Scientist: The site on this bacterial UPF0033 domain-containing protein sets hydrophobic strand residues beside a highly charged loop. How can one nanobody accommodate both?

The target is: MNGQSEAQGPPNECFDSSCPREAGEHEDRYPDAEWDAGDMGCGELVMHLRLRLKPMRPGQLFKLIARDPGAREDLPAWCRLTGHRLVYADHPVYIFARREE

The starting binder is: QLQLVESGGGLVQAGGSMRLSCAASGTIIRFFMGWHRQAPGKQRELVARIILDVTRYDDSVKGRFTISRDNTKNTVYLQMNSLKVEDTAVYYCAAADVRRPGVRGDTPQYWGQGTQVTVSS

Colleague: We can compare variants with a reference, the best design so far. Every structure and effect here is computed, and none is measured. Numbering is sequential along each chain, not by an antibody scheme, and all mutations are in the binder.

Scientist: How would Arg99Tyr, in CDR3, change the interaction?

Colleague: It is predicted to make little difference, so the reference stays. Tyrosine still rests against target Val93 but gives up arginine's salt bridge and hydrogen bond to target Asp90.

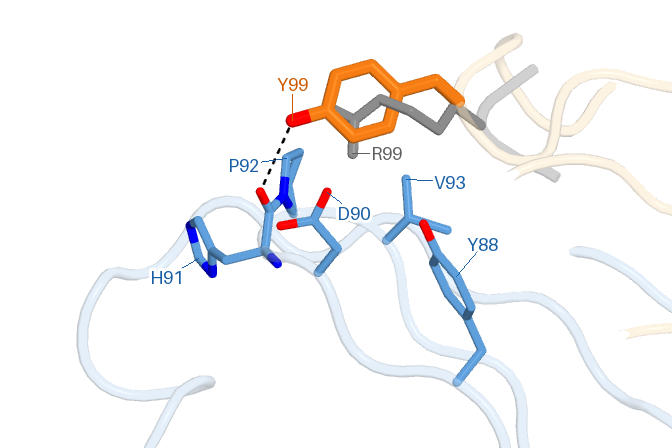
Arg99Tyr, with the old side chain gray, the new one orange, and target residues including Asp90 and Val93 blue. Each close-up shows one of several predicted models, with close polar atoms joined by dashes; the text follows the consensus of the predictions, so the two can differ.

Scientist: Would the CDR3 variant Val103Gly bind less well than the reference?

Colleague: Yes, less well in the predictions. Neither residue holds a steady target contact, but the binder shifts, and its His36 and Arg49 lose some contact with target Tyr30. Glycine may make the loop too flexible here.

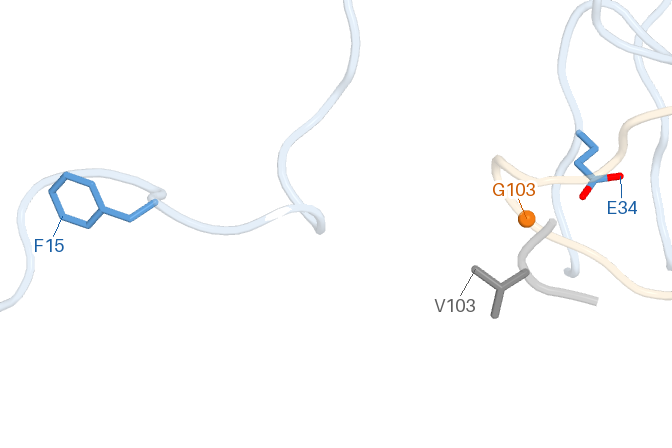
Val103Gly with target Phe15 and Glu34.

Scientist: Does Asp106Tyr, also in CDR3, leave binding intact?

Colleague: Yes, predicted binding is essentially untouched, and the reference stays. The salt bridge to target Arg29 and backbone hydrogen bond to target Tyr30 disappear. Tyrosine lies against target Arg29 and Glu34, which may compensate.

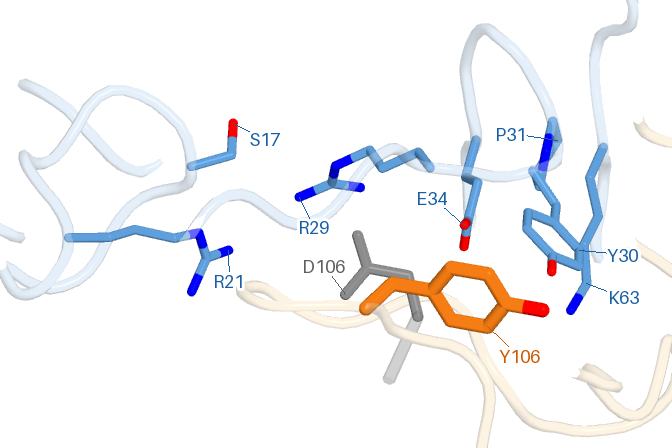
Asp106Tyr with target Arg29, Tyr30, Pro31 and Glu34.

Scientist: True or false: Ile51Leu, in CDR2, binds less tightly than the reference.

Colleague: False; it is predicted to bind more tightly and becomes the reference. Isoleucine touches target Val87, while leucine also reaches target Leu61 and Ile95. Moving the branch outward apparently fits this hydrophobic patch better without adding size.

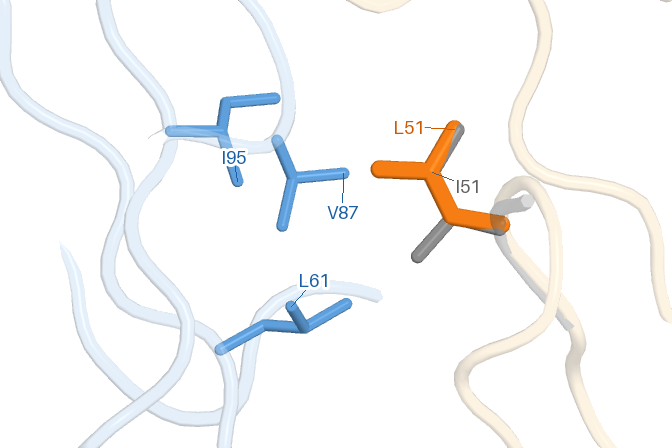
Ile51Leu with target Leu61, Val87 and Ile95, the old binder overlaid on the new pose.

Scientist: Does Thr107His, in CDR3, improve complementarity?

Colleague: No, modelled binding is about the same, so threonine stays. The pose moves, and contact with target Arg29 gives way to contact with target Asp28, seemingly an even trade.

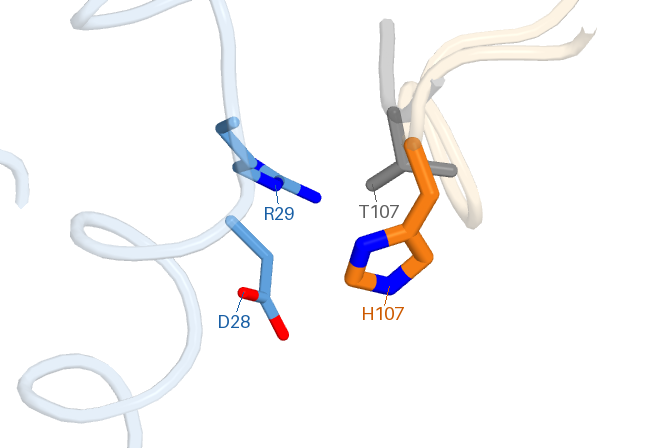
Thr107His with target Asp28 and Arg29.

Scientist: How would Arg56Lys, in CDR2, change the interaction?

Colleague: It is predicted to weaken it greatly. Arginine forms salt bridges with target Glu27 and Asp32. Lysine keeps the charge but may lack the reach and hydrogen-bonding geometry. That is tentative, because this variant cannot be placed reliably on the target.

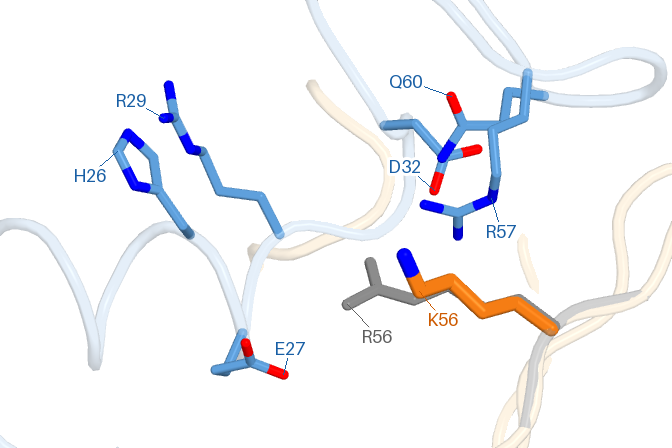
Arg56Lys overlaid on the earlier design's pose, with target Glu27, Arg29 and Asp32.

Scientist: Would Asp106Gly bind less well than the reference?

Colleague: No, it is expected to bind far better, and it is carried forward. In the Leu51 design, the aspartate sits near the like charge of target Glu34. Glycine removes that charge and keeps the backbone hydrogen bond to target Tyr30. Both may matter, since tyrosine removes the charge but loses the bond and brings no gain.

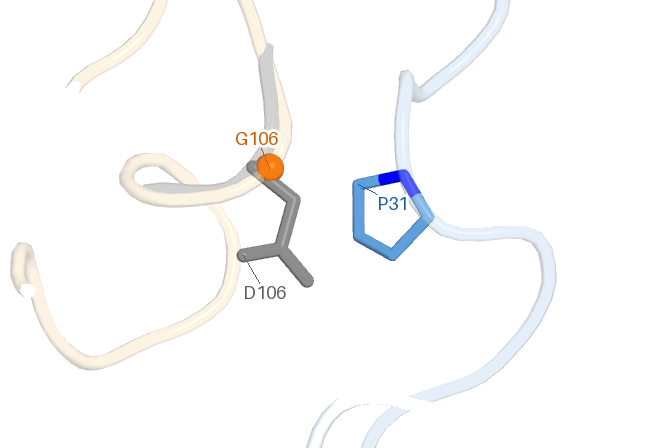
Asp106Gly with target Pro31, the old binder overlaid on the new pose.

Scientist: Does Arg99Phe leave binding intact?

Colleague: No, it severely impairs predicted binding. Phenylalanine touches target Tyr88, Asp90 and Val93, but the salt bridge and hydrogen bond to Asp90 vanish and the binder shifts. Tyrosine loses those bonds harmlessly in the starting design, so they cannot be the whole explanation. Its hydroxyl or the different reference may matter.

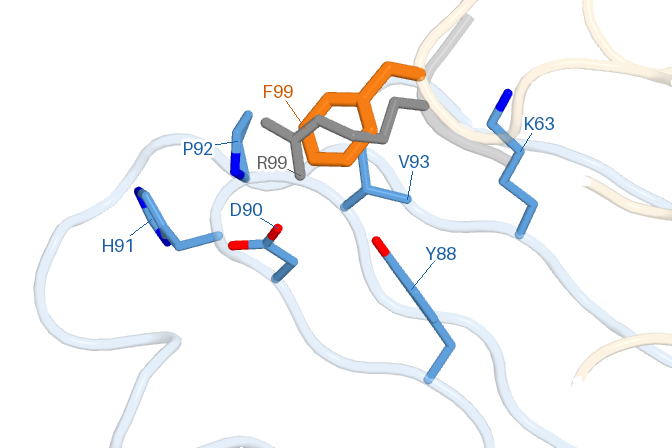
Arg99Phe with target Tyr88, Asp90 and Val93.

Scientist: True or false: Arg56Asn binds less tightly than the reference.

Colleague: True, as modelled. Here arginine pairs with target Asp32 and hydrogen-bonds to the backbone of target Arg29, whereas short, neutral asparagine makes no lasting contact. Together with lysine, this suggests a need for arginine's long reach and guanidinium group.

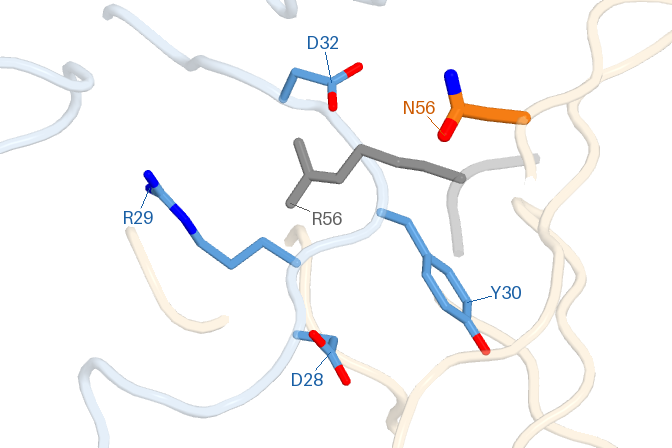
Arg56Asn with target Arg29 and Asp32.

Scientist: Does Val98Ala, in CDR3, improve complementarity?

Colleague: No, computed binding worsens sharply. Alanine retains the backbone hydrogen bond to target Lys63 and contact with target Tyr88, but loses target Ile95 as the pose changes. It is probably too small to fill the space.

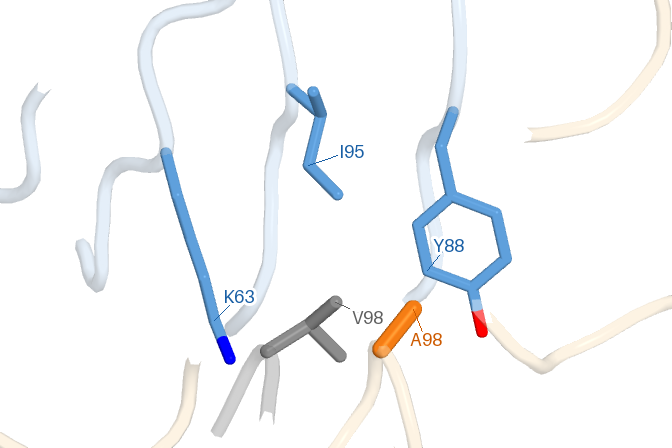
Val98Ala with target Lys63, Tyr88 and Ile95.

Scientist: How would Val98Leu change the interaction?

Colleague: It is predicted to weaken it greatly. Leucine also keeps target Lys63 and Tyr88 but loses Ile95 in a shifted pose. With both smaller and larger side chains faring badly, valine's compact, branched shape seems to be what fits.

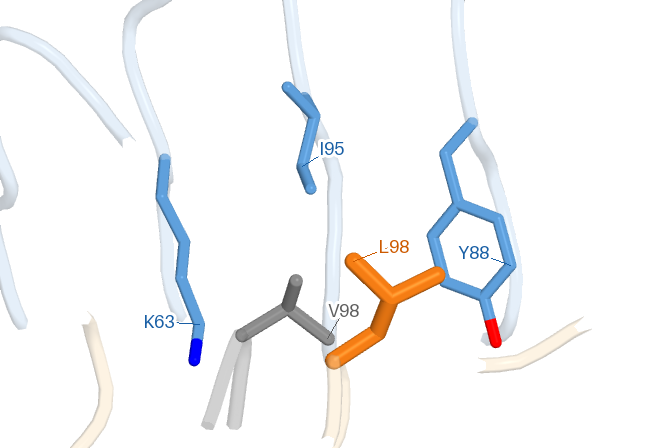
Val98Leu with target Lys63, Tyr88 and Ile95.

Scientist: Would Val103Thr bind less well than the reference?

Colleague: No, about as well by prediction, and valine stays. Valine only grazes target Arg29, and the similarly shaped threonine grazes target Arg29 and Glu34, so its hydroxyl probably has little to gain.

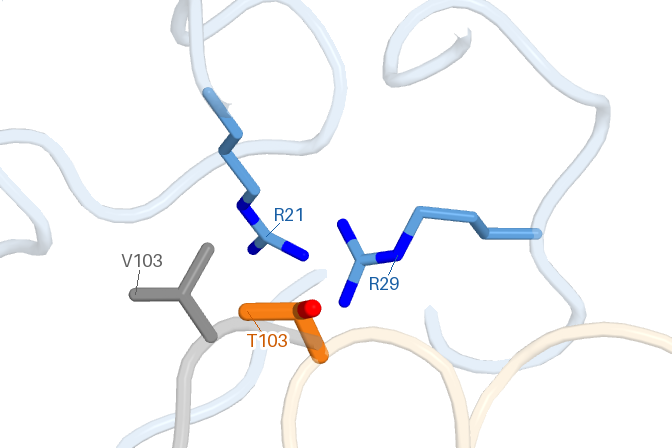
Val103Thr with target Arg21 and Arg29.

Scientist: Does Val103Ala leave binding intact?

Colleague: Yes, modelled binding is essentially untouched, and the reference stands. The pose shifts, giving alanine's backbone a hydrogen bond to target Arg29, while binder Val54 leaves target Val87. Given the glycine result, even a small side chain may suffice to restrain this loop.

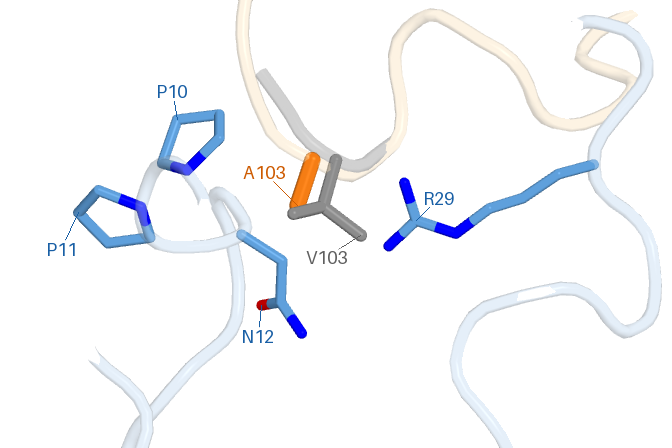
Val103Ala with target Asn12 and Arg29, the old binder overlaid on the new pose.

Scientist: True or false: Ala96Leu, at the start of CDR3, binds less tightly than the reference.

Colleague: False; it is predicted to bind more tightly and becomes the reference. Both residues meet target Tyr30, but leucine probably covers more of the ring. The binder also resettles, and its Gly105 backbone gains a hydrogen bond to target Lys63.

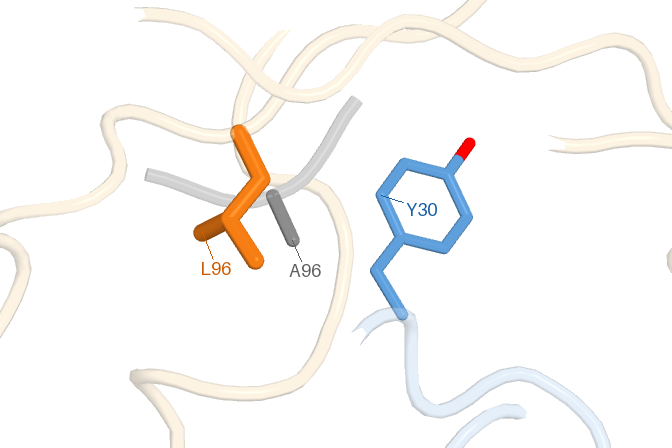
Ala96Leu with target Tyr30.

Scientist: Does Asp53Trp, in CDR2, improve complementarity?

Colleague: No, predicted binding worsens. A salt bridge to target Arg85 is exchanged for packing against target Val87, which apparently does not repay the lost charge pair.

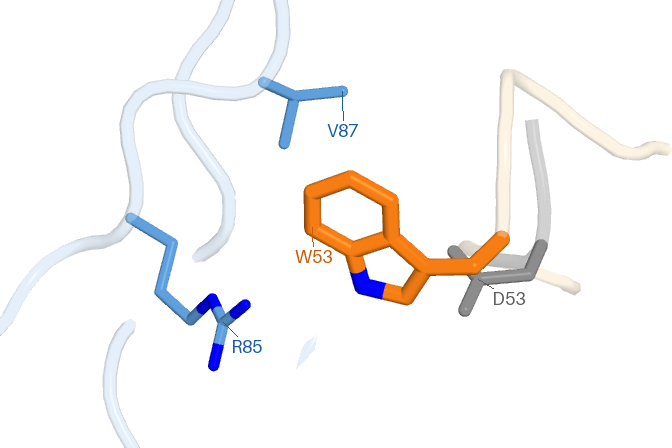
Asp53Trp with target Arg85 and Val87.

Scientist: How would Leu96Glu change the interaction?

Colleague: It is expected to weaken it. Glutamate still touches target Tyr30, but the pose moves, and binder Gly105 and Gly106 lose their backbone hydrogen bonds to target Lys63 and Tyr30, respectively. Pulling a carboxylate out of water to lie against a ring is probably costly.

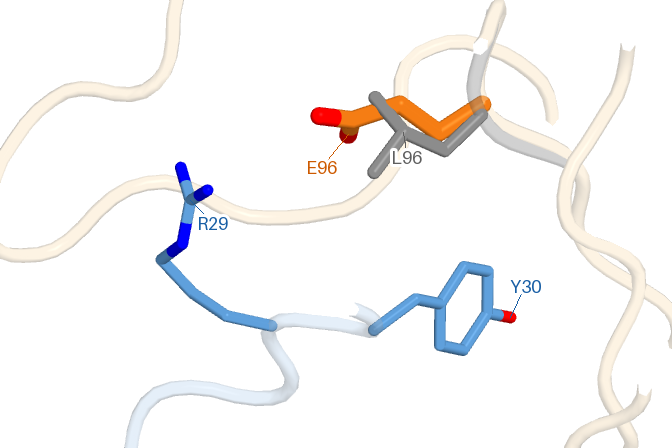
Leu96Glu with target Arg29 and Tyr30, the old binder overlaid on the new pose.

Scientist: Would Thr107Asn bind less well than the reference?

Colleague: No, about as well in the predictions, so threonine remains. It merely brushes target Asp28 and Arg29, while asparagine hydrogen-bonds to that arginine in a shifted pose. The new bond may simply replace one with water.

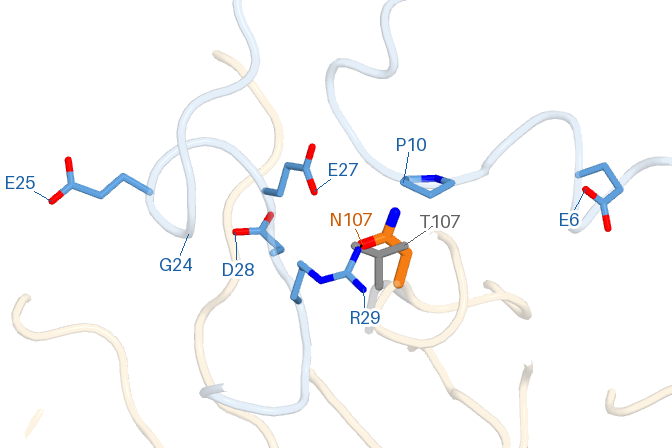
Thr107Asn with target Asp28 and Arg29.

Scientist: Which design ranks highest overall?

Colleague: The one combining Ile51Leu, Ala96Leu and Asp106Gly. It is predicted to bind far better than the start, with a confidently modelled interface.

Its sequence is: QLQLVESGGGLVQAGGSMRLSCAASGTIIRFFMGWHRQAPGKQRELVARILLDVTRYDDSVKGRFTISRDNTKNTVYLQMNSLKVEDTAVYYCAALDVRRPGVRGGTPQYWGQGTQVTVSS

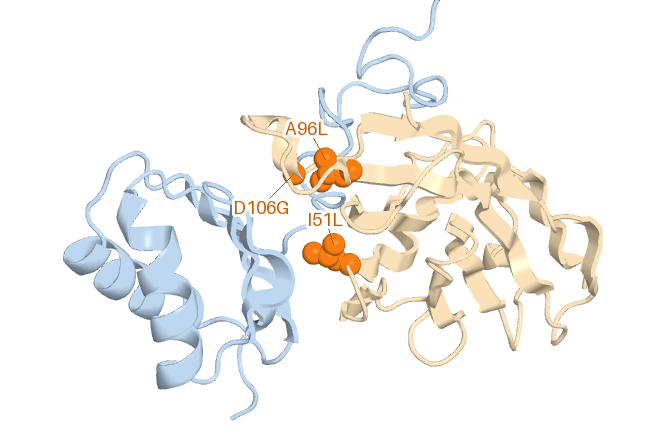
The final complex, with the target pale blue, the binder pale orange, and side chains that differ from the start as orange spheres.

Scientist: So what does this target want from a binder?

Colleague: The predictions favor closely fitted hydrophobic side chains on the strands: binder Leu51 against target Leu61, Val87 and Ile95, and binder Val98 against target Tyr88 and Ile95. In the loop, target Tyr30 is surrounded by binder Phe32, His36, Leu46, Arg49, Pro108 and, preferably, leucine at 96. Glycine at binder position 106 bonds to that tyrosine's backbone without bringing an acid near target Glu34.

They also favor keeping the charged partners: binder Arg56 with target Asp32, binder Asp53 with target Arg85 and, less clearly, binder Arg99 with target Asp90. Binder positions 103 and 107 are more tolerant, apart from glycine at 103. They argue against glutamate at 96, phenylalanine at 99, tryptophan at 53, resizing Val98, and replacing Arg56, even with lysine.